Tuning an antibody Fv against a Bacillota nucleotidyl transferase domain protein

The starting design is an antibody Fv whose heavy and light chains both reach the target, a polymerase nucleotidyl transferase domain-containing protein from Bacillota.

Target sequence: MLSIKEIKNTTHKIAPNYPIKRVLLFGSYALGNANELSDVDLLVEFFENPISLFELAGFNEELREALKVSVDTVKLPLKKSSLINIDKVVSLYEQ

Starting design: VH: QVQLVQSGAEVKKPGSSVKVSCKASGDTISNLEISWVRQAPGQGLEWMGGIDPKKDLKNYAPKFQDTVTITADKSTNTVYMEMRSLRSEDTAVYYCASLQRFPGGTSAFGPWGQGTLVTVSS VL: QSALTQPASVSGSPGQSITISCTGTSSDVESFYAVSWYQQHPGKAPKLMIFDDSKRPSGVSNRFSGSKSGNTASLTISGLQVEDEADYYCSSETIIRPVIVFGGGTKLTVL

Here is the predicted structure of the unmutated complex.
Amino acid sequence: MLSIKEIKNTTHKIAPNYPIKRVLLFGSYALGNANELSDVDLLVEFFENPISLFELAGFNEELREALKVSVDTVKLPLKKSSLINIDKVVSLYEQ
Amino acid sequence: QVQLVQSGAEVKKPGSSVKVSCKASGDTISNLEISWVRQAPGQGLEWMGGIDPKKDLKNYAPKFQDTVTITADKSTNTVYMEMRSLRSEDTAVYYCASLQRFPGGTSAFGPWGQGTLVTVSS
Amino acid sequence: QSALTQPASVSGSPGQSITISCTGTSSDVESFYAVSWYQQHPGKAPKLMIFDDSKRPSGVSNRFSGSKSGNTASLTISGLQVEDEADYYCSSETIIRPVIVFGGGTKLTVL
């Protein structure tokens, strides 16, 4: 099972290759109740609008390869109509 | 004004492969994001995946991840979709379309290619 | 099935208004980003009619309007004309591991 430190270090290696402003961890890893089957859940903010679906997919895949666990990415900002509930976040990367 | 022109219709045997081309004009494919969308006879539209040729970044729908390869050739301004291990249920019209990004982080398709009929039959 | 649900068919008479709905289907991950709408006549490629929930590209009649409320997007066609008879698809990007999804399509019949 990954530590938050491992996730953060890996994110710092990969995020600079993409137009990413910041990455926030949420979900079970952020809440401290992750297990061996838990996904890594990320909120990703890009510098540019509009943002590229392909940049996000590239970041997700590269991070998944490095961490060897499933990664779920959600791009920021969330719309007001979003049903995604975010309780706690941990900052992993900010440029 | 960007236009997308696709290769002609194909008839294939089950188990074979097909490679459909999508040639852009009016802009370089390095400024475009190109997706492939298929439509089986009498059915709806199904997104297969796409490519950002500038950075060679690809995104596939999970259903197609193992059988579809999307590539770009900047020298001919052409994007390709290759589908392997064809089955009869892969009979469809295959469209390429430019995925445009709009302010506020949204995407929509336009323009579209004319479509390429691929028929898979014994 | 599709994460975006549309009615299979709608019908209207010339001059009337009709509305086609597009609803997300999963409660816990069922936010979708902005919705686009496409018109497809038989044997033709789809045509973009509405993007960003409610915006019209250049060259699309103002008889076509879009809106979104909660988890449901709507396409409204006012002053219905015979040439509006076509299939209509909504599309959006999923929130988690973004991919593109189309609704199942709606056949509009003009009587």

Numbering is sequential along each chain, with no antibody scheme applied. The heavy loops gather around the target's helix at Leu53 to Ala57, while light CDR3 lies along the target's strand from Val71 to Lys75. All structures and outcomes here are computed, and none has been measured.

The first variant changes heavy glycine 105 to asparagine, where the CDR3 glycine just grazes target Asn49 and Pro50. Predicted affinity is about the same. The asparagine rests against target Lys75, apparently to little effect, and the starting sequence remains the working design.

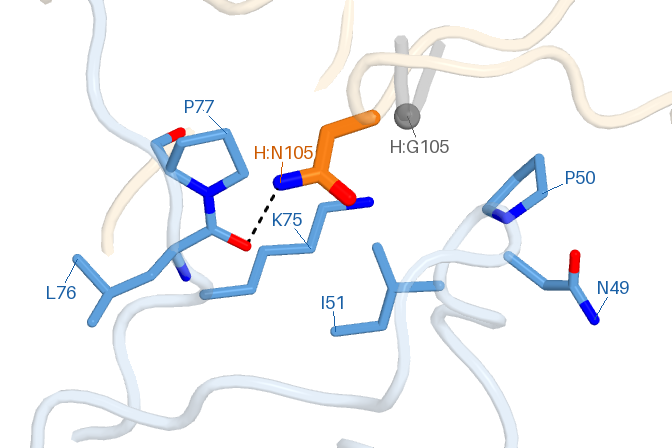
Heavy glycine 105 to asparagine near target Asn49, Pro50 and Lys75, with the old side chain gray, the new one orange and target residues blue. In every panel, a dashed line is a polar contact in that particular model; only those that persist from model to model count as bonds in the text.

Next, heavy glycine 50 goes to tyrosine. This CDR2 glycine has only faint contact with target Phe54. The change is predicted to be severely damaging and is dropped. No reliable complex emerges, perhaps because there is no room for a ring here.

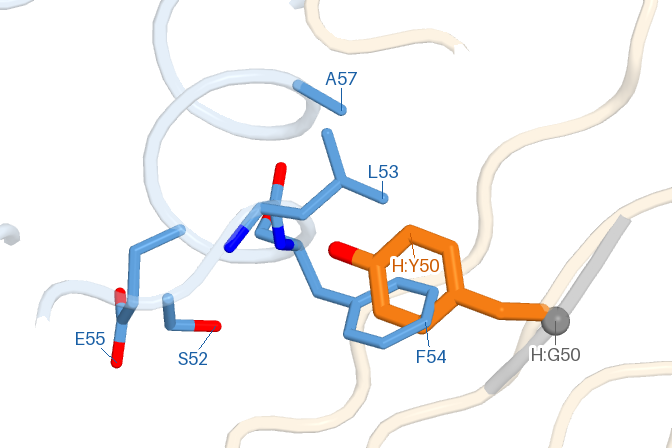
Heavy glycine 50 to tyrosine, laid onto the working design's pose beside target Leu53 and Phe54.

Another variant pairs heavy glycine 50 to lysine with heavy lysine 55 to arginine. The glycine sits by target Phe54, and Lys55 lies against target Glu55 in a salt bridge. Predicted affinity is far lower, with no trustworthy pose, so neither is kept. Arginine conserves the charge, which makes crowding at heavy 50 the likelier cause, though the two effects cannot be separated.

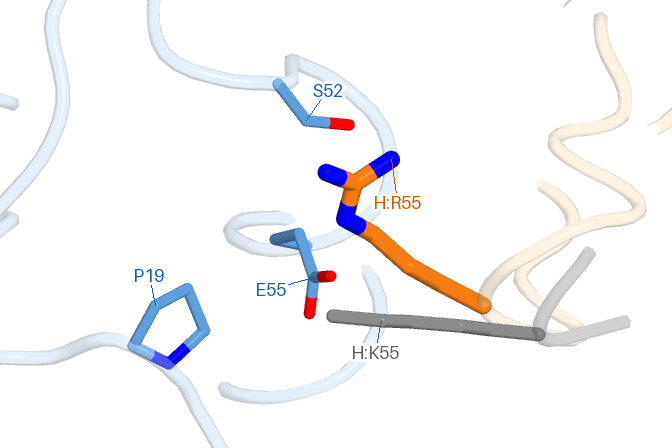
Heavy lysine 55 to arginine, laid onto the working design's pose near target Ser52 and Glu55.

Heavy serine 35 to glutamate comes with light isoleucine 100 to arginine. The serine brushes target Phe54, and the isoleucine nestles against target Leu53. The pair is predicted to be very damaging and is discarded. The binding arrangement becomes uncertain, plausibly because both changes put charge beside hydrophobic side chains.

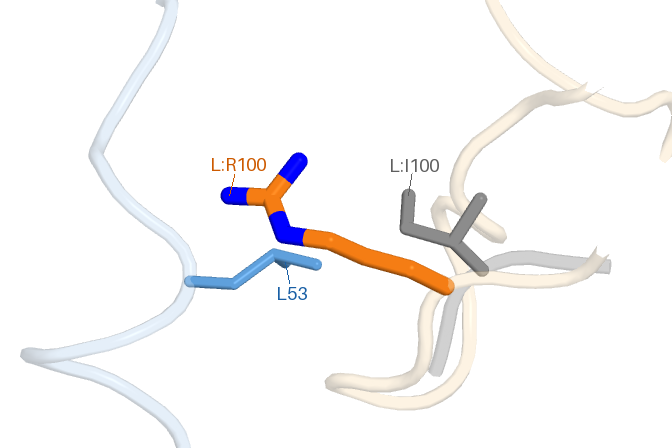
Light isoleucine 100 to arginine beside target Leu53.

Heavy arginine 101 to tyrosine is combined with light serine 27 to alanine. The CDR3 arginine leans on target Pro50 and Ser52, while the CDR1 serine skims target Leu83. Predicted affinity is higher, and both changes enter the working design. Tyr101 covers target Pro50, Ile51 and Ser52 and hydrogen bonds to the backbone of target Leu53. Light Ala27 and Glu30 now both meet target Leu83. A ring with a polar tip seems well suited to a loop with exposed backbone, but either change could contribute.

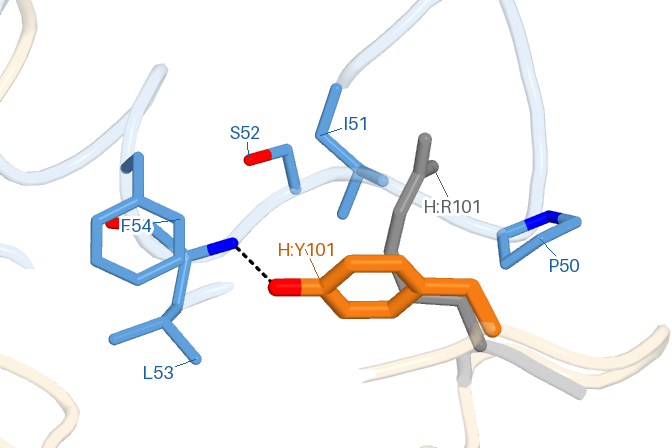
Heavy arginine 101 to tyrosine along target Pro50 to Phe54.

Heavy asparagine 59 to glycine removes a CDR2 side chain that touches target Leu53, Phe54 and Ala57. This is predicted to be tolerated, with no gain, and the asparagine stays. Glycine hardly reaches the target, but heavy Trp47 picks up contact with target Phe54, which may compensate.

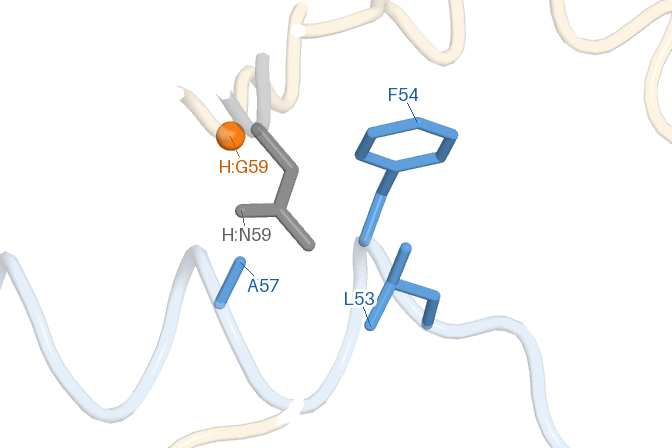
Heavy asparagine 59 to glycine near target Leu53, Phe54 and Ala57.

Heavy tyrosine 101 to phenylalanine takes the hydroxyl off the residue that covers target Pro50 to Ser52 and bonds to the target Leu53 backbone. Predicted affinity is lower, so tyrosine is retained. Phenylalanine touches the whole target stretch from Pro50 to Phe54 but cannot make the hydrogen bond. That bond seems to be worth more than the wider contact.

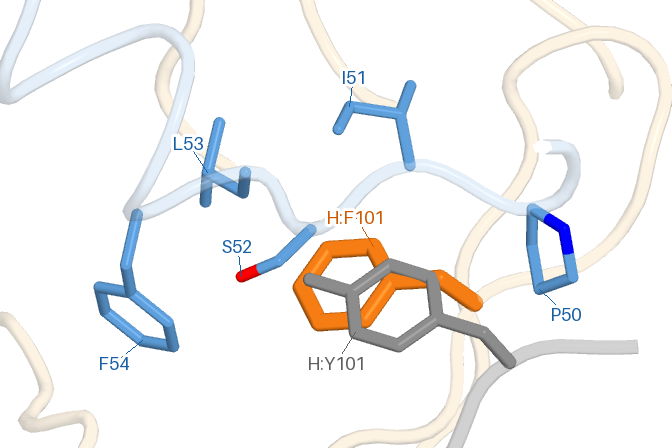
Heavy tyrosine 101 to phenylalanine along target Pro50 to Phe54.

Heavy tyrosine 101 to isoleucine is then tried with light glutamate 30 to phenylalanine. The tyrosine holds that same target loop, and the glutamate lies against target Leu83. Together they are predicted to be damaging, and both are set aside. Ile101 reaches only target Pro50 and Ser52, Phe30 still meets target Leu83, and light Arg97 loses its salt bridge to target Asp72. The missing polar contacts may explain it, with neither change singled out.

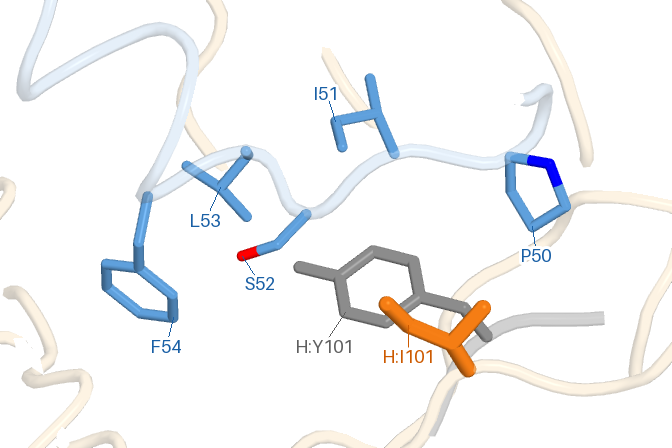
Heavy tyrosine 101 to isoleucine against target Pro50, Ile51 and Ser52.

In light CDR3, isoleucine 96 goes to tyrosine. The isoleucine contacts target Asp72 and Ile84. This change is predicted to be advantageous and joins the working design. Tyr96 lies over target Asp72 and Val74 and takes over from light Arg97 the backbone-to-backbone hydrogen bond with target Thr73. Light Pro98 also gains contact with target Ala57. The flat ring probably helps the loop settle along the strand.

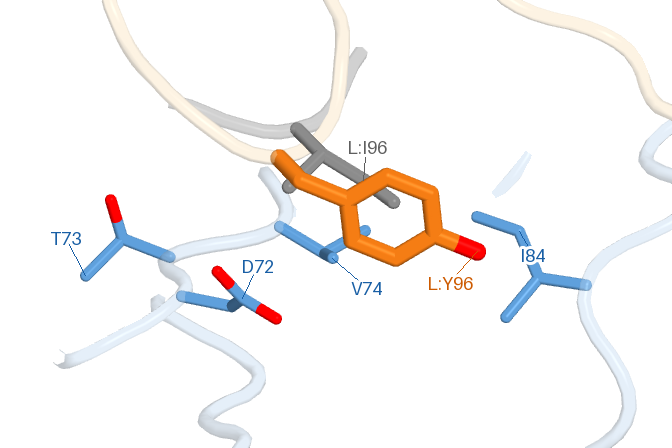
Light isoleucine 96 to tyrosine near target Asp72, Thr73, Val74 and Ile84.

Light valine 29 to lysine alters a CDR1 residue in glancing contact with target Leu83. Predicted affinity is essentially unchanged, and valine remains. The lysine finds no lasting partner, suggesting that little depends on this position.

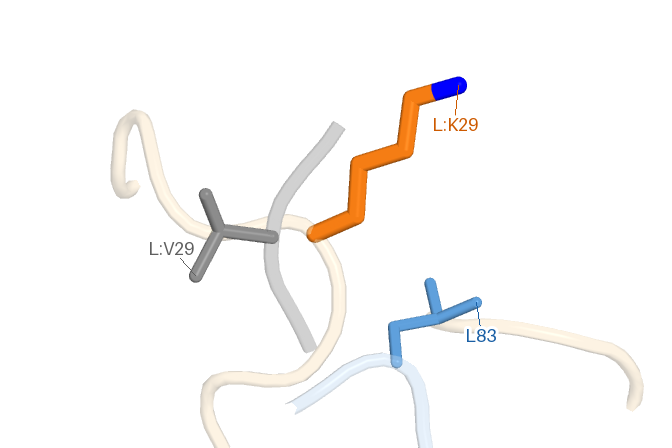
Light valine 29 to lysine beside target Leu83.

Heavy tyrosine 101 to valine replaces the ring that now spans target Pro50 to Leu53 and bonds to the backbone there. The result is a much lower predicted affinity, and the change is rejected. Valine touches only target Pro50, apparently too short to cover the loop and unable to supply the bond.

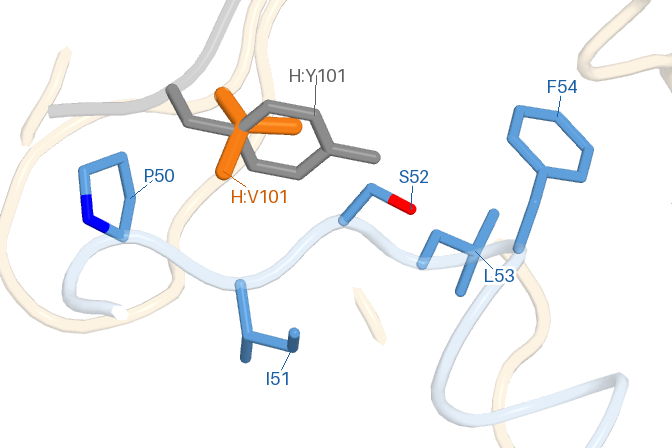
Heavy tyrosine 101 to valine along target Pro50 to Phe54.

Heavy tyrosine 101 to isoleucine returns on its own, again replacing the contacts with target Pro50 to Leu53. It is predicted to be damaging, though less so than valine, and tyrosine stays. Isoleucine keeps contact only with target Ser52. This change could therefore have been enough to account for the earlier pair's result.

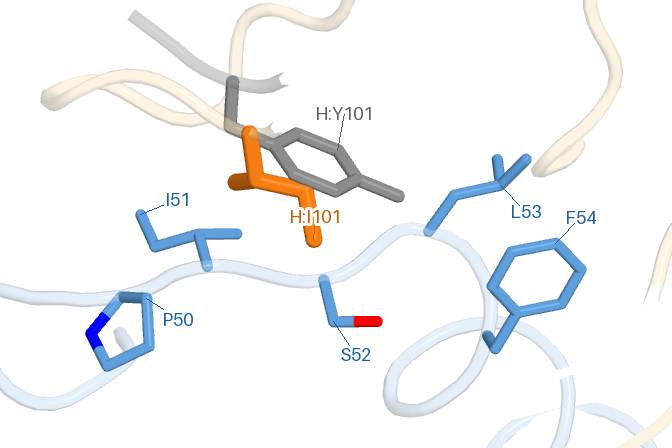
Heavy tyrosine 101 to isoleucine near target Ser52 and Leu53.

Heavy lysine 55 to serine accompanies light tyrosine 96 to tryptophan. The lysine pairs with target Glu55, and the tyrosine covers target Asp72 and Val74 while bonding through its backbone to target Thr73. Predicted affinity is lower, and neither is adopted. Serine loses hold of the target. Tryptophan adds target Phe26 and Ile84 but lacks the backbone bond. Heavy Leu99 and light Ile100 come off target Leu53, and light Pro98 shifts onto it from target Leu56. The lost salt bridge, the bulkier ring or both could be responsible.

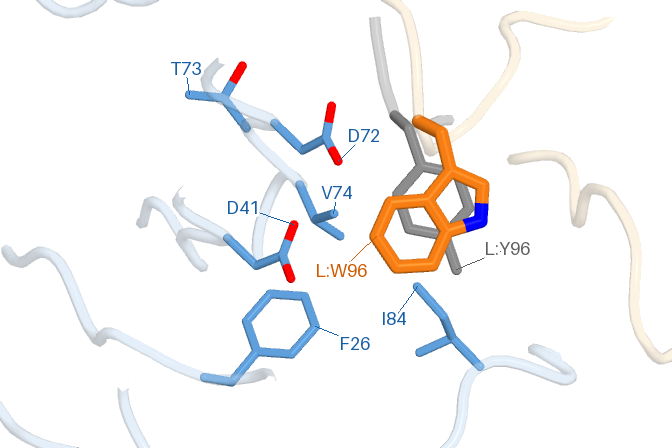
Light tyrosine 96 to tryptophan among target Phe26, Asp72, Val74 and Ile84.

Heavy glycine 105 to asparagine is revisited in the current background, where the glycine's backbone hydrogen bonds to target Asn49. Here it is predicted to be advantageous and is carried forward. The asparagine bonds to the backbones of target Ile51 and Leu76 and rests on target Ile51 and Lys75, bridging separate loops. An amide can both donate and accept hydrogen bonds, which suits the job. Since the same change was neutral before, the intervening changes probably position it to make these bonds.

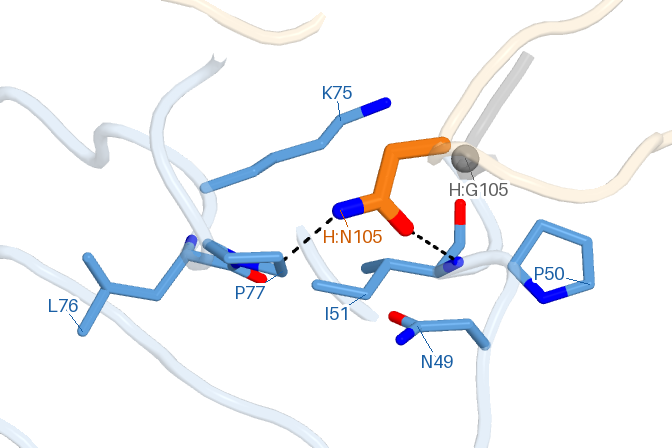
Heavy glycine 105 to asparagine among target Ile51, Lys75 and Leu76.

Heavy aspartate 52 to phenylalanine changes a CDR2 residue that touches target Phe54 and sits near the like charge of target Glu55. It is predicted to be tolerated without benefit, so aspartate is kept. The ring contacts both target residues and removes the like-charge pairing, and the contacts do not explain why this brings nothing.

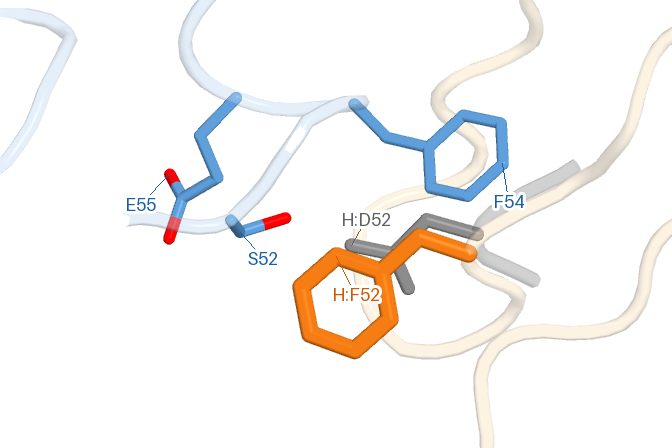
Heavy aspartate 52 to phenylalanine beside target Phe54 and Glu55.

Light arginine 97 to lysine alters a residue that forms salt bridges with target Asp39 and Asp72 and bonds to the target Val71 backbone. Predicted affinity holds about level, and arginine stays. Lysine keeps target Asp72 and Val71 and trades target Asp39 for a hydrogen bond to target Ser70, with small contact shifts elsewhere. Either positive side chain seems to serve.

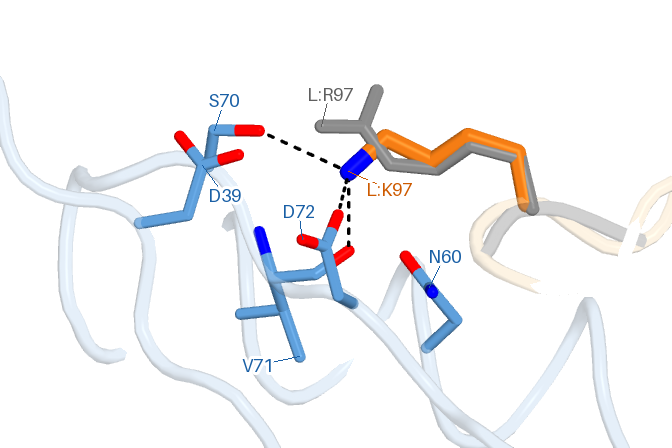
Light arginine 97 to lysine near target Asp39, Ser70, Val71 and Asp72.

Heavy tyrosine 101 to lysine puts a flexible, charged chain in place of the ring lying on target Pro50 to Leu53. The change is predicted to be damaging and is not kept. Lysine touches only target Pro50, with no backbone bond. Heavy Asn105 also loses target Ile51, and light Glu30 slips off target Leu83, suggesting that the tyrosine helps hold other contacts in place.

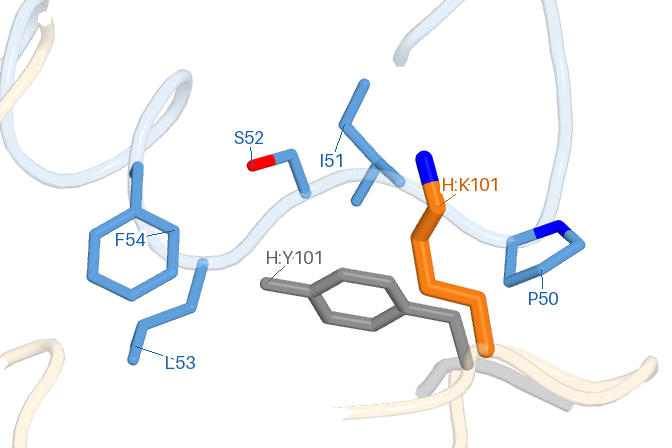
Heavy tyrosine 101 to lysine along target Pro50 to Phe54.

The best design overall carries heavy Tyr101 and Asn105 with light Ala27 and Tyr96. Its predicted affinity is far higher than the starting design's, and its interface is modelled with confidence.

Final design: VH: QVQLVQSGAEVKKPGSSVKVSCKASGDTISNLEISWVRQAPGQGLEWMGGIDPKKDLKNYAPKFQDTVTITADKSTNTVYMEMRSLRSEDTAVYYCASLQYFPGNTSAFGPWGQGTLVTVSS VL: QSALTQPASVSGSPGQSITISCTGTSADVESFYAVSWYQQHPGKAPKLMIFDDSKRPSGVSNRFSGSKSGNTASLTISGLQVEDEADYYCSSETIYRPVIVFGGGTKLTVL

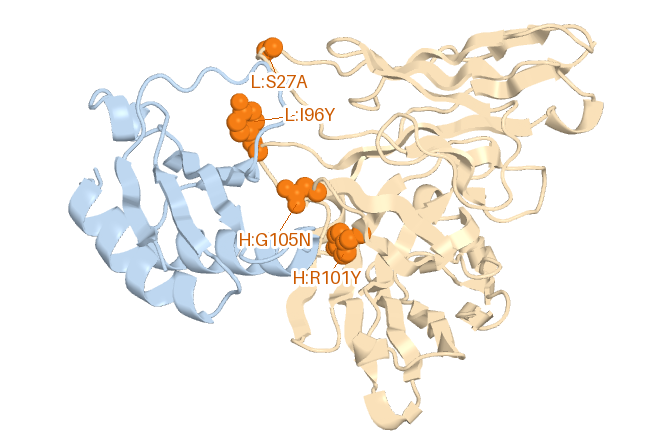
The whole final complex, with the target pale blue, the binder pale orange and side chains that differ from the start as orange spheres.

For this target, the predictions favor a binder that covers hydrophobic surface while hydrogen bonding to exposed backbone. Heavy 101 does best as tyrosine, lying along target Pro50 to Leu53, and phenylalanine, isoleucine, valine and lysine all fall short. Heavy 105 favors asparagine between target Ile51 and Leu76, once the other retained changes are present. Light 96 favors tyrosine on the target strand, next to a positive residue at light 97 for target Asp72. Heavy 52, heavy 59 and light 29 accept the substitutions tried. The predictions argue against large side chains at heavy 50 and, on evidence from paired changes only, against adding charge at heavy 35 and light 100 near target Phe54 and Leu53, or giving up the heavy Lys55 salt bridge while enlarging light 96.